Student: What is the surface that this nanobody covers on large ribosomal subunit protein bL21? Here are the sequences.

Target: MYAVVKTGGKQYKVAAGEKLKVEQIPADVGAEITLDQVLAVGAGDQLKVGAPLVSGAAVKATVISHGRHDKVKIFKMRRRKHYQKHQGHRQNYTELRIDSIVA

Starting nanobody: QVQLQESGGGLVQPGGSLRLSCAASGFTSDDLSDSWVRQAPGEGREWVSVIFGAIDLTYYVDSVKGRFTIARDNVKNTLYLLMDSLKSDDTAVYYCAKIAFDYDGEVELYWGQGTQVTVSS

Modelled complex:
């Protein structure tokens, strides 16, 4: 059984026991959270699509960690010498373990 | 204003083919899903096919697998349903539907007006 959930402006296909990184959620590591924007619930060949959300459906997850994505290095070249300029952008994330899908 | 307009329906012989189109306009954010839903006379609505665009997930109901193909043209903002090997049981009004954010940022389900498909000898 899987669900399609929306969190942080993005969609995810999730199943129990999976881990995923999502847009940062303000919750403590170890906290149980509920993802209630469930767009669809699938089992085998069957799909229940919400109108627009699947009524009574939720995904329960545990916060594993918070972090930032790695920086991207950027090189800048000059005529007479080389130098390396360290420049990056970061997106904060929350890592979740999917505990169960309530349909 | 949000609008969905279906076209391409009509009368076709068994074994024939049709291509349905759905032109979309007025959406203020990325849609969450594009779908085709059909309703036969005296029956409930049946989800025929769905694309969840951000995760590239496609669904087909068992009765149309291998015969129907859903496709999306992001340049034209148009959803298609390519129907091959049509059967009398495929006779229905076909609606396109979208799950998307509305003007308030809430998730909403939008429907077109429907296009009739009739498969008859």
């Amino acid at each position: 059984m899987y669900a399609v959930v929306k969190t942080g402006g993005k969609q995810y296909k999730v199943a129990a026991g999976e881990k995923l990184k999502v847009e940062q959620i303000p919750a403590d590591v170890g906290a149980e959270i509920t993802l209630d924007q469930v767009l669809a619930v699938g089992a085998g060949d069957q799909l229940k699509v919400g109108a627009p959300l699947v009524s009574g459906a939720a995904v329960k997850a545990t916060v594993i960690s918070h972090g930032r994505h790695d920086k991207v290095k950027i090189f800048k070249m000059r005529r007479r010498k080389h130098y390396q300029k360290h420049q990056g952008h970061r997106q904060n994330y929350t890592e979740l373990r999917i505990d169960s899908i309530v349909a | 204003q949000v609008q969905l307009q279906e076209s391409g329906g009509g009368l076709v012989q068994p074994g024939g083919s049709l291509r349905l189109s759905c032109a979309a306009s007025g959406f203020t954010s990325d849609d969450l899903s594009d779908s085709w839903v059909r309703q036969a006379p005296g029956e409930g609505r049946e989800w025929v096919s769905v694309i969840f665009g951000a995760i590239d997930l496609t669904y087909y109901v068992d009765s149309v697998k291998g015969r129907f193909t859903i496709a999306r043209d992001n340049v034209k903002n148009t959803l298609y349903l390519l129907m091959d090997s049509l059967k009398s049981d495929d006779t229905a009004v076909y609606y396109c539907a979208k799950i998307a954010f509305d003007y308030d940022g809430e998730v909403e389900l939008y429907w077109g007006q429907g296009t009739q498909v009739t498969v008859s000898s």

Tutor: It is a patch of strands and adjoining loops. The target's strands present Tyr2, Val4, Leu39, Ala40 and Leu47 alongside polar Lys6, Gln11 and Lys13, while its loops supply Asp45, Ala51, Pro52 and Leu53. All the structures and binding effects we discuss are computed predictions, not measurements. Residues are numbered sequentially along each chain, not by an antibody scheme. Every substitution is in the binder, and each design is built on and compared with the running best, initially the starting nanobody.

Student: The first design pairs p.Leu57Asn with p.Tyr59Phe in CDR2. Leu57 only grazes the target's Tyr2, Val4 and Lys13, while Tyr59 rests against its Gln46 and Leu47. What happens?

Tutor: Predicted affinity is far lower, so the start remains the running best. No reliable bound arrangement emerges. A small polar asparagine may suit that partly hydrophobic patch poorly, or the tyrosine hydroxyl may matter; this pair cannot separate the two.

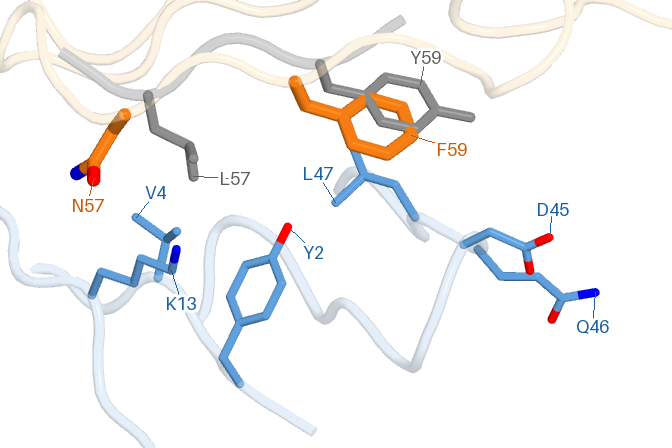
Substitutions p.Leu57Asn and p.Tyr59Phe near target Tyr2, Val4, Lys13, Gln46 and Leu47, with old side chains gray, new ones orange and target residues blue. Only one of the repeated predictions is pictured each time, with dashes for its possible hydrogen bonds; the text counts only contacts that most of the models share.

Student: What about p.Leu57Phe alone, replacing that same lightly touching leucine?

Tutor: This design is favored by the calculation and becomes the running best. Phe57 packs against the target's Tyr2, Val4 and Lys13. Its broad ring probably fills space that leucine leaves open, burying more nonpolar surface.

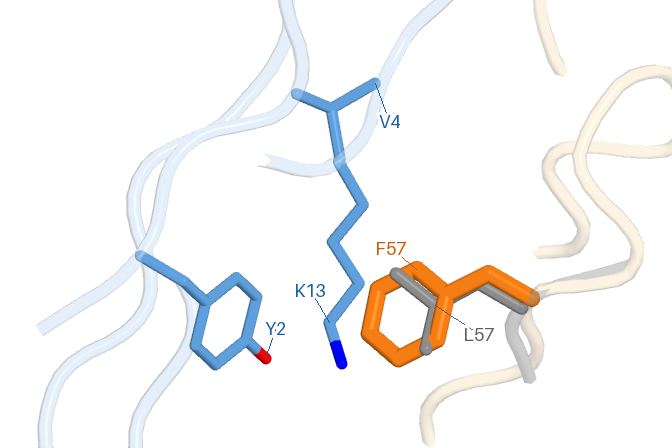
Substitution p.Leu57Phe beside target Tyr2, Val4 and Lys13.

Student: With Phe57 lying against those target residues, how does p.Phe57Val fare?

Tutor: It is strongly disfavored by the calculation, and the binder can no longer be placed with confidence. Valine is hydrophobic too, but likely too short to span the patch.

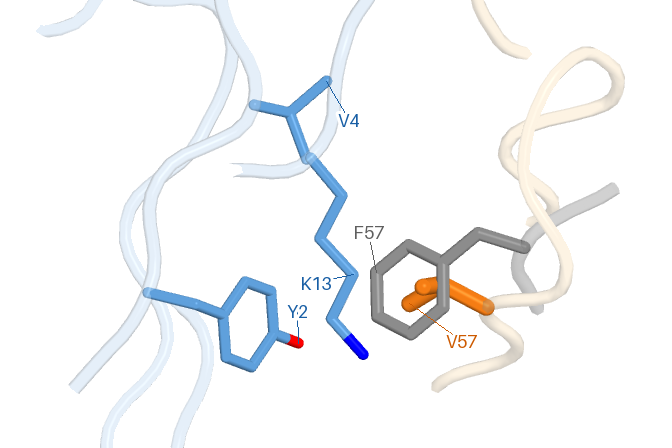
Substitution p.Phe57Val with target Tyr2, Val4 and Lys13.

Student: In CDR1, Asp31 just brushes the target's Gln11. What does p.Asp31Asn do?

Tutor: Predicted affinity is about the same, so Asp31 stays. Asparagine makes equally faint contact with Gln11, suggesting that the charge at this peripheral position matters little.

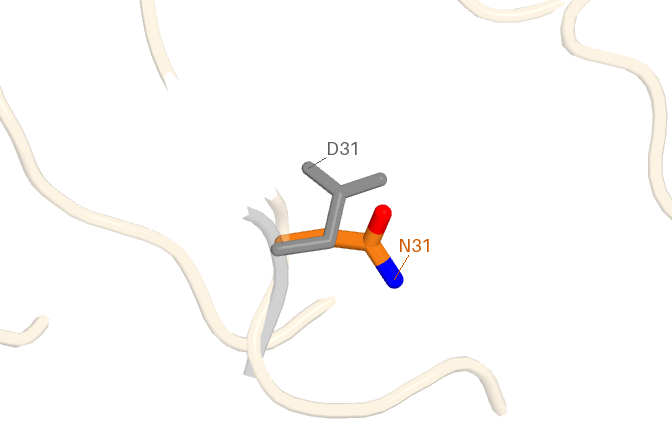
Substitution p.Asp31Asn, with no target residue close enough to be drawn.

Student: And p.Phe57Lys, at the ring that meets the target's Tyr2, Val4 and Lys13?

Tutor: Here predicted affinity is much lower. There is no dependable model of the complex, but lysine removes the flat ring and would bring a positive charge near the target's Lys13. Both are plausible costs.

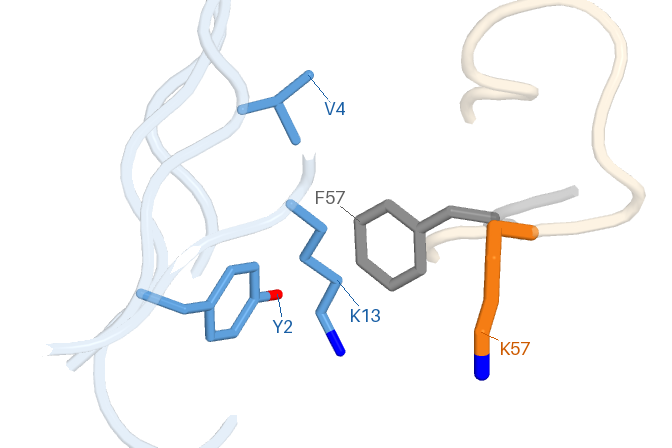
Substitution p.Phe57Lys laid onto the earlier design's pose, near target Tyr2, Val4 and Lys13.

Student: In the running best, the binder's Tyr59 leans on target Leu47. What follows from p.Tyr59Leu?

Tutor: The design is heavily disfavored by the calculation. Leu59 still meets target Leu47 and also reaches Tyr2. Elsewhere, binder Val50 gains contact with target Val49, while binder Leu32 stops packing against target Gln11. The contacts do not readily explain so large a drop, though leucine may seat the binder differently from a flat aromatic ring.

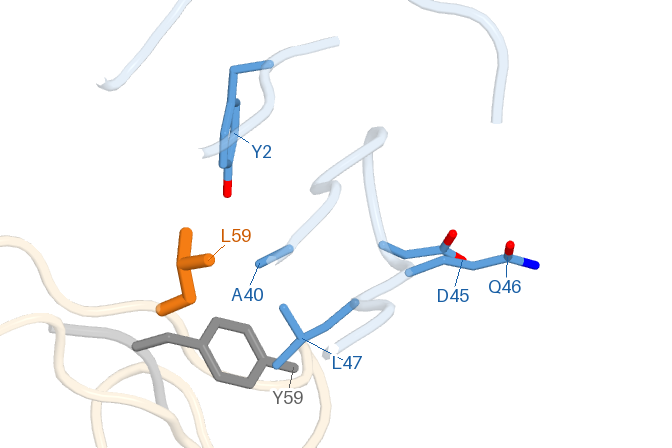
Substitution p.Tyr59Leu among target Tyr2, Ala40, Asp45, Gln46 and Leu47.

Student: Phe52 in CDR2 sits on the target's Val4, Leu39 and Ala40. How does p.Phe52His compare?

Tutor: Its predicted affinity is far lower, and its placement on the target is uncertain. Histidine keeps a ring, but a smaller and more polar one, which probably matches these purely hydrocarbon side chains badly.

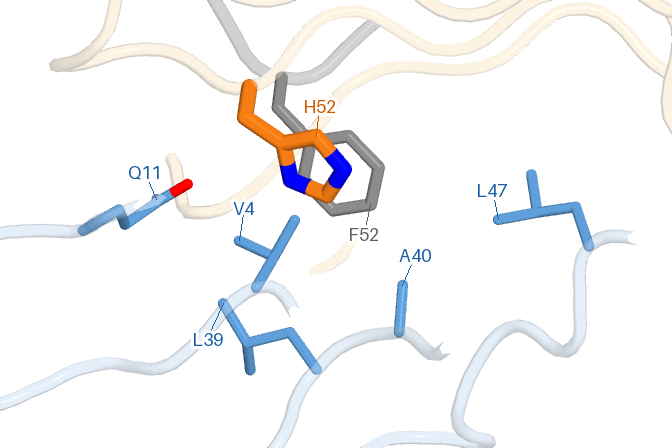
Substitution p.Phe52His facing target Val4, Gln11, Leu39, Ala40 and Leu47.

Student: Next, p.Ile55Val comes with p.Ile99Gly. Ile55 in CDR2 contacts the target's Val4, Gln11 and Tyr12, and Ile99 in CDR3 contacts its Pro52. What is the result?

Tutor: Predicted affinity is lower, and neither is kept. Val55 touches target Gln11, Tyr12 and Lys13 but misses Val4, and Gly99 makes no lasting contact. Binder Ala54 gains target Gln11, binder Phe57 trades target Val4 for Leu47, and binder Leu32 loses target Leu39. Poorer coverage of Val4 may contribute, as may glycine's flexibility, but neither substitution can be singled out.

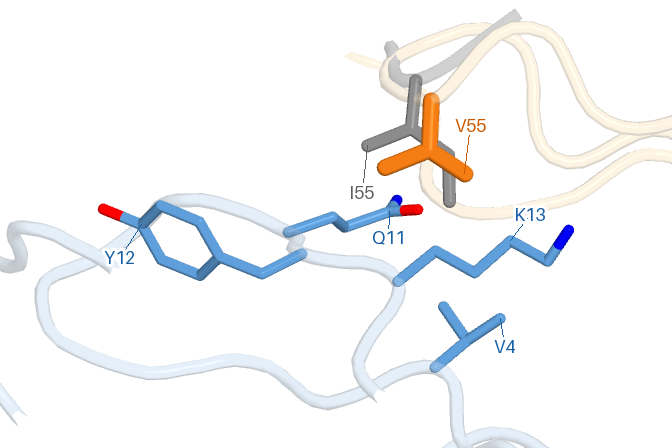
Substitution p.Ile55Val beside target Val4, Gln11, Tyr12 and Lys13.

Student: Leu109 in CDR3 lies against the target's loop at Ala51 and Pro52. What about p.Leu109Thr?

Tutor: The calculation has no real preference, so leucine remains. Thr109 keeps the Ala51 contact and gives up Pro52, which suggests that touching the proline from here adds little.

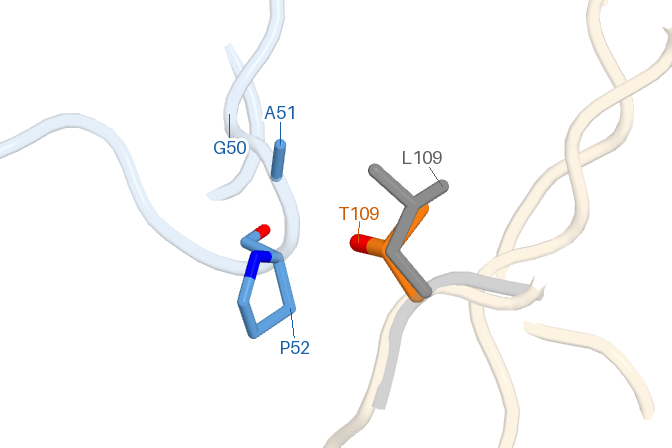
Substitution p.Leu109Thr next to target Gly50, Ala51 and Pro52.

Student: Back at the binder's contact with target Tyr2, Val4 and Lys13, how does p.Phe57Met do?

Tutor: It is disfavored by the calculation, though less severely than valine or lysine. Met57 retains target Tyr2 and Val4 and reaches Leu47 instead of Lys13, while binder Asp62 loses its packing against target Asp45. A long, flexible nonpolar chain seems to be only a partial stand-in for the ring.

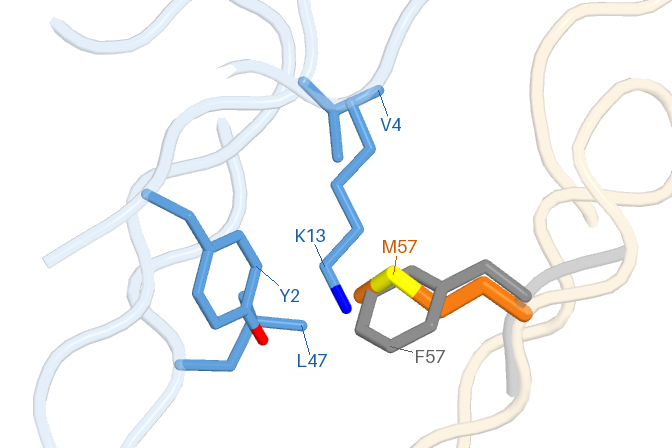
Substitution p.Phe57Met with target Tyr2, Val4, Lys13 and Leu47.

Student: Another design combines p.Gly53Glu and p.Val107Ile. Gly53 in CDR2 has no persistent contact with the target, and Val107 in CDR3 touches target Pro52. How does it fare?

Tutor: Predicted affinity is higher, and both substitutions enter the running best. Glu53 has no steady partner on the target either, and Ile107 still touches Pro52. Binder Tyr59 gains a hydrogen bond to the backbone of target Asp45, while binder Leu32 loses its packing against target Gln11. Isoleucine may fit the loop more snugly, or replacing glycine may stiffen CDR2, but the credit cannot be divided.

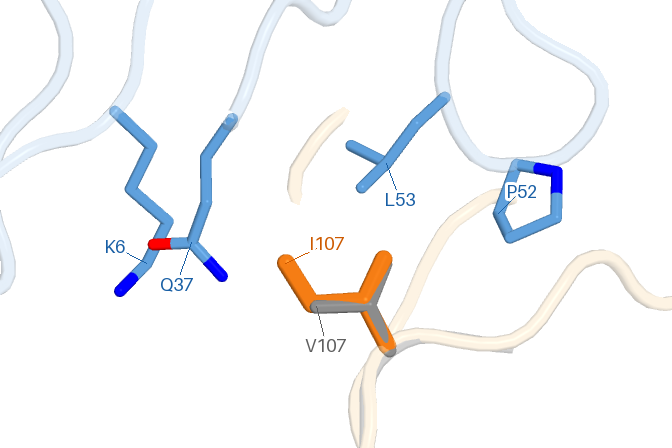
Substitution p.Val107Ile near target Lys6, Gln37, Pro52 and Leu53.

Student: Binder Phe52 still covers target Val4, Leu39 and Ala40. What happens with p.Phe52Ile?

Tutor: That is strongly disfavored by the calculation. Ile52 reaches only Val4. Binder Leu32 also loses its backbone hydrogen bond to target Gln11, binder Phe57 shifts from target Val4 to Leu47, and binder Tyr59 leaves target Gln46. Being hydrophobic is apparently not enough: the ring's size and shape probably fill the site and help position neighboring contacts.

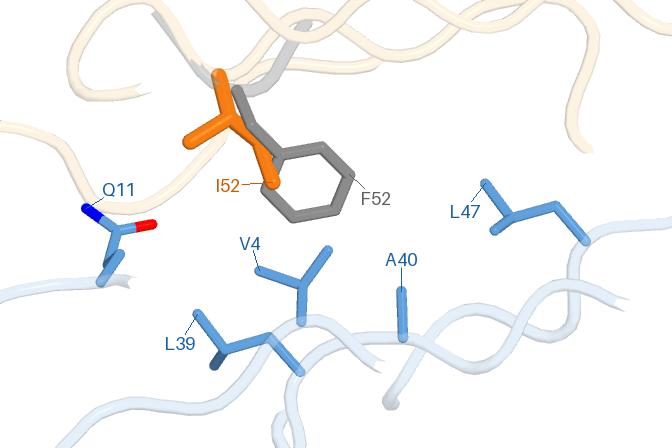
Substitution p.Phe52Ile facing target Val4, Gln11, Leu39, Ala40 and Leu47.

Student: How about p.Ile99Pro, where the CDR3 isoleucine rests on target Pro52?

Tutor: Predicted affinity hardly moves, and Ile99 is retained. Pro99 only skims Pro52. Binder Asp31 gains a backbone hydrogen bond to target Gln11, binder Leu32 loses target Leu39, and binder Tyr59 loses a hydrogen bond to the backbone of target Leu47. These shifts may offset one another, or close packing at position 99 may simply be dispensable.

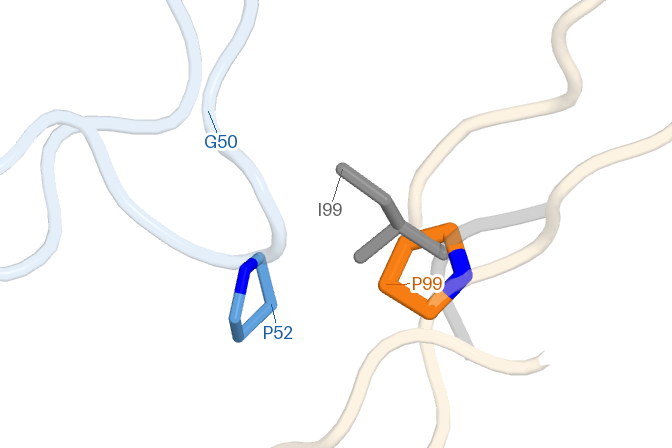
Substitution p.Ile99Pro beside target Gly50 and Pro52.

Student: Phe101 in CDR3 lies against the target's Lys6. What does p.Phe101Glu give?

Tutor: Higher predicted affinity, so Glu101 joins the running best. It forms a salt bridge with Lys6, probably a better match for the lysine's charged tip than the ring offers. Binder Leu32 regains its packing against target Gln11, and binder Ile107 reaches target Leu53. The gain comes despite losing the hydrogen bond from binder Tyr59 to the target's Leu47 backbone and a salt bridge between framework Lys65 and target Asp45.

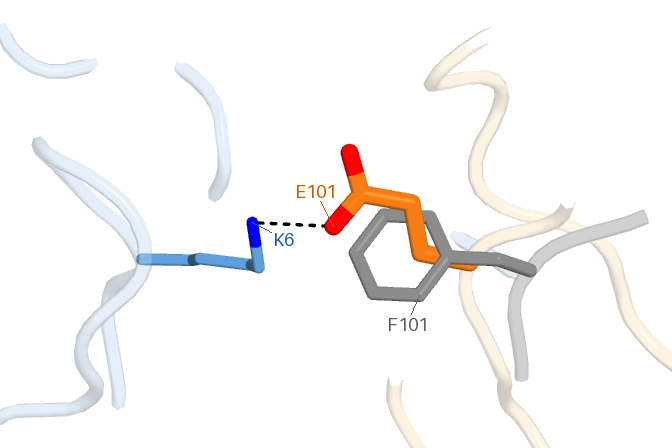
Substitution p.Phe101Glu with target Lys6.

Student: Now take p.Leu32Ser with p.Phe52Glu. Leu32 in CDR1 contacts target Lys6, Gln11 and Leu39, with a backbone hydrogen bond to Gln11, and binder Phe52 covers target Val4, Leu39 and Ala40. What is predicted?

Tutor: Predicted affinity is far lower, with no trustworthy bound structure. Both substitutions remove nonpolar bulk, and burying glutamate against hydrocarbon side chains would be expensive. Since position 52 is sensitive on its own, serine's share is unknown.

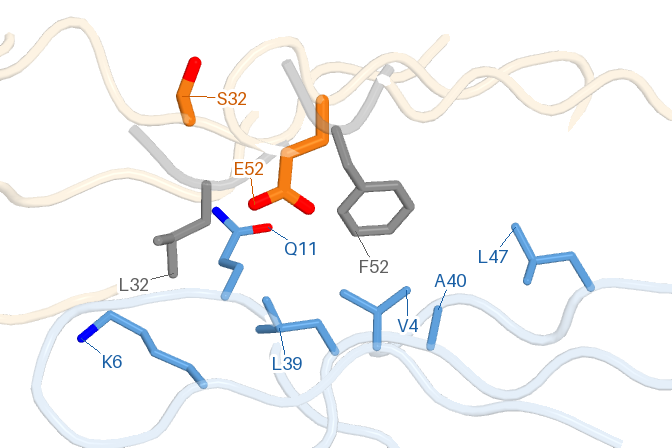
Substitutions p.Leu32Ser and p.Phe52Glu laid onto the earlier design's pose, near target Val4, Lys6, Gln11, Leu39 and Ala40.

Student: Glu106 in CDR3 makes no sustained contact with the target. What does reversing its charge with p.Glu106Arg do?

Tutor: It is neither favored nor disfavored to any clear degree, and Glu106 stays. Arginine finds no stable partner on the target either, which probably explains why the sign of the charge matters so little.

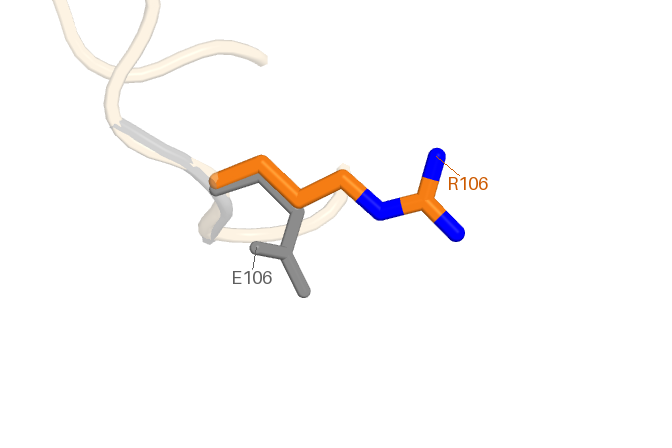
Substitution p.Glu106Arg, with no target residue near enough to show.

Student: Binder Tyr59 now packs against target Gln46 and Leu47 and hydrogen-bonds to the Asp45 backbone. How does p.Tyr59Leu fare in this setting?

Tutor: Predicted affinity is again lower, though the drop is less steep. Leu59 touches target Tyr2 and Leu47, and binder Val50 gains target Val49. The binder's Leu32, Ile107 and Leu109 lose packing against the target's Gln11, Leu53 and Pro52, respectively. Leucine cannot supply the side-chain hydrogen bond, but it is also disfavored in the earlier design without that Asp45 bond, so the ring's shape likely matters too.

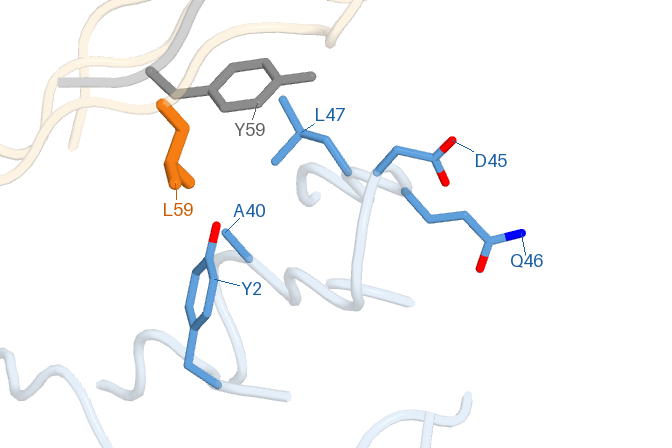
Substitution p.Tyr59Leu near target Tyr2, Ala40, Asp45, Gln46 and Leu47.

Student: What if p.Leu32Ser comes with p.Phe52Arg? The leucine again starts against target Lys6, Gln11 and Leu39, and the phenylalanine against target Val4, Leu39 and Ala40.

Tutor: The pair is heavily disfavored by the calculation, which cannot settle on a convincing complex. Arginine is large, but its charged end is presumably as unwelcome on this nonpolar patch as glutamate's. Serine's contribution is still not isolated.

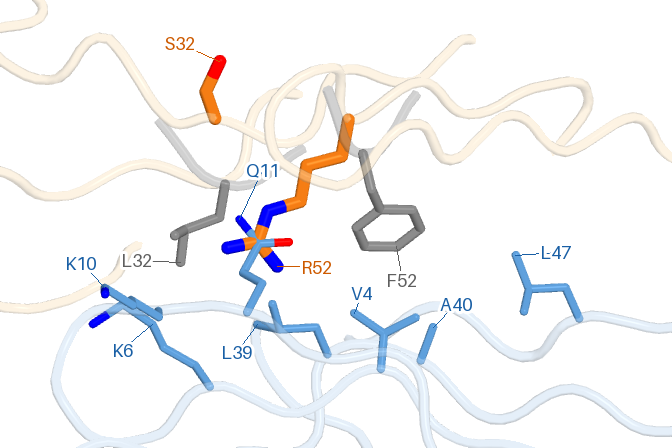
Substitutions p.Leu32Ser and p.Phe52Arg laid onto the earlier design's pose, near target Val4, Lys6, Gln11, Leu39 and Ala40.

Student: And p.Leu109Met, at the CDR3 leucine that touches target Ala51 and Pro52?

Tutor: Predicted affinity is essentially unchanged, so Leu109 stays. Methionine keeps both contacts, while binder Asp62 stops packing against target Asp45. Together with the threonine result, this suggests a tolerant position.

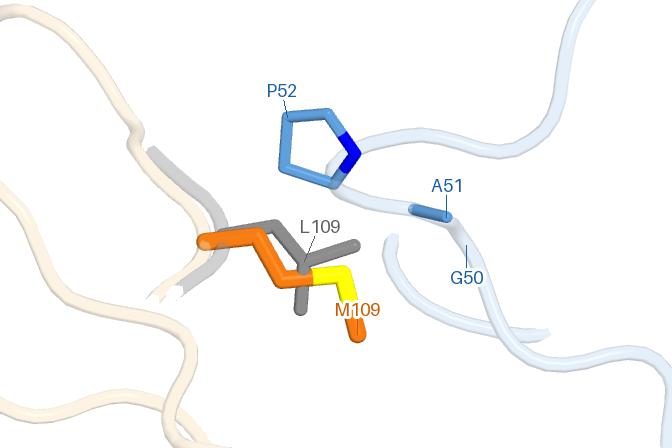
Substitution p.Leu109Met next to target Gly50, Ala51 and Pro52.

Student: Which design comes out best overall?

Tutor: The one carrying p.Gly53Glu, p.Leu57Phe, p.Phe101Glu and p.Val107Ile. Its predicted affinity is far higher than the starting nanobody's, and its interface is modelled with confidence.

Its sequence is: QVQLQESGGGLVQPGGSLRLSCAASGFTSDDLSDSWVRQAPGEGREWVSVIFEAIDFTYYVDSVKGRFTIARDNVKNTLYLLMDSLKSDDTAVYYCAKIAEDYDGEIELYWGQGTQVTVSS

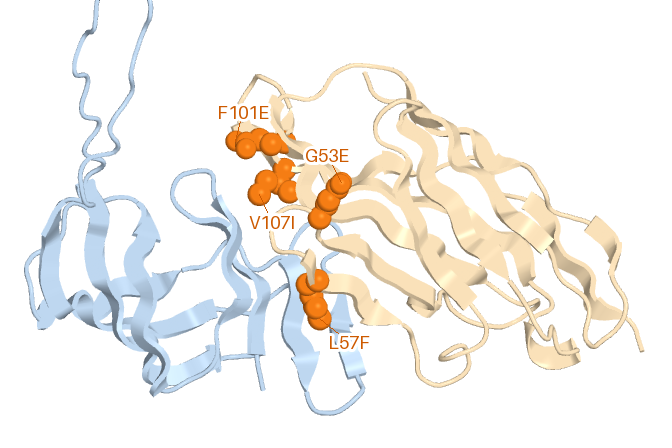
The whole final complex, with the target pale blue, the binder pale orange and the side chains that differ from the start as orange spheres.

Student: So what does this target want from a binder?

Tutor: The predictions favor an aromatic CDR2 laid across the target's strands. Binder Phe52 covers target Val4, Leu39 and Ala40, and binder Phe57 spans target Tyr2, Val4 and Lys13. Binder Tyr59 rests on target Gln46 and Leu47 while hydrogen-bonding to the Asp45 backbone. In CDR3, they favor an acidic side chain at position 101, opposite target Lys6.

Around that core, the favored design keeps nonpolar Leu32 and Ile55 beside target Gln11, and carries Glu53 along with an Ile107 that meets target Pro52 and Leu53. The evidence for those positions comes only from paired substitutions. Binder positions 31, 106 and 109 tolerate the replacements tried, and position 99 accepts proline.

The predictions argue against putting polar or charged residues at binder positions 52 and 57, shortening 55 and 99 together, or exchanging the rings at 52, 57 and 59 for aliphatic side chains, even hydrophobic ones.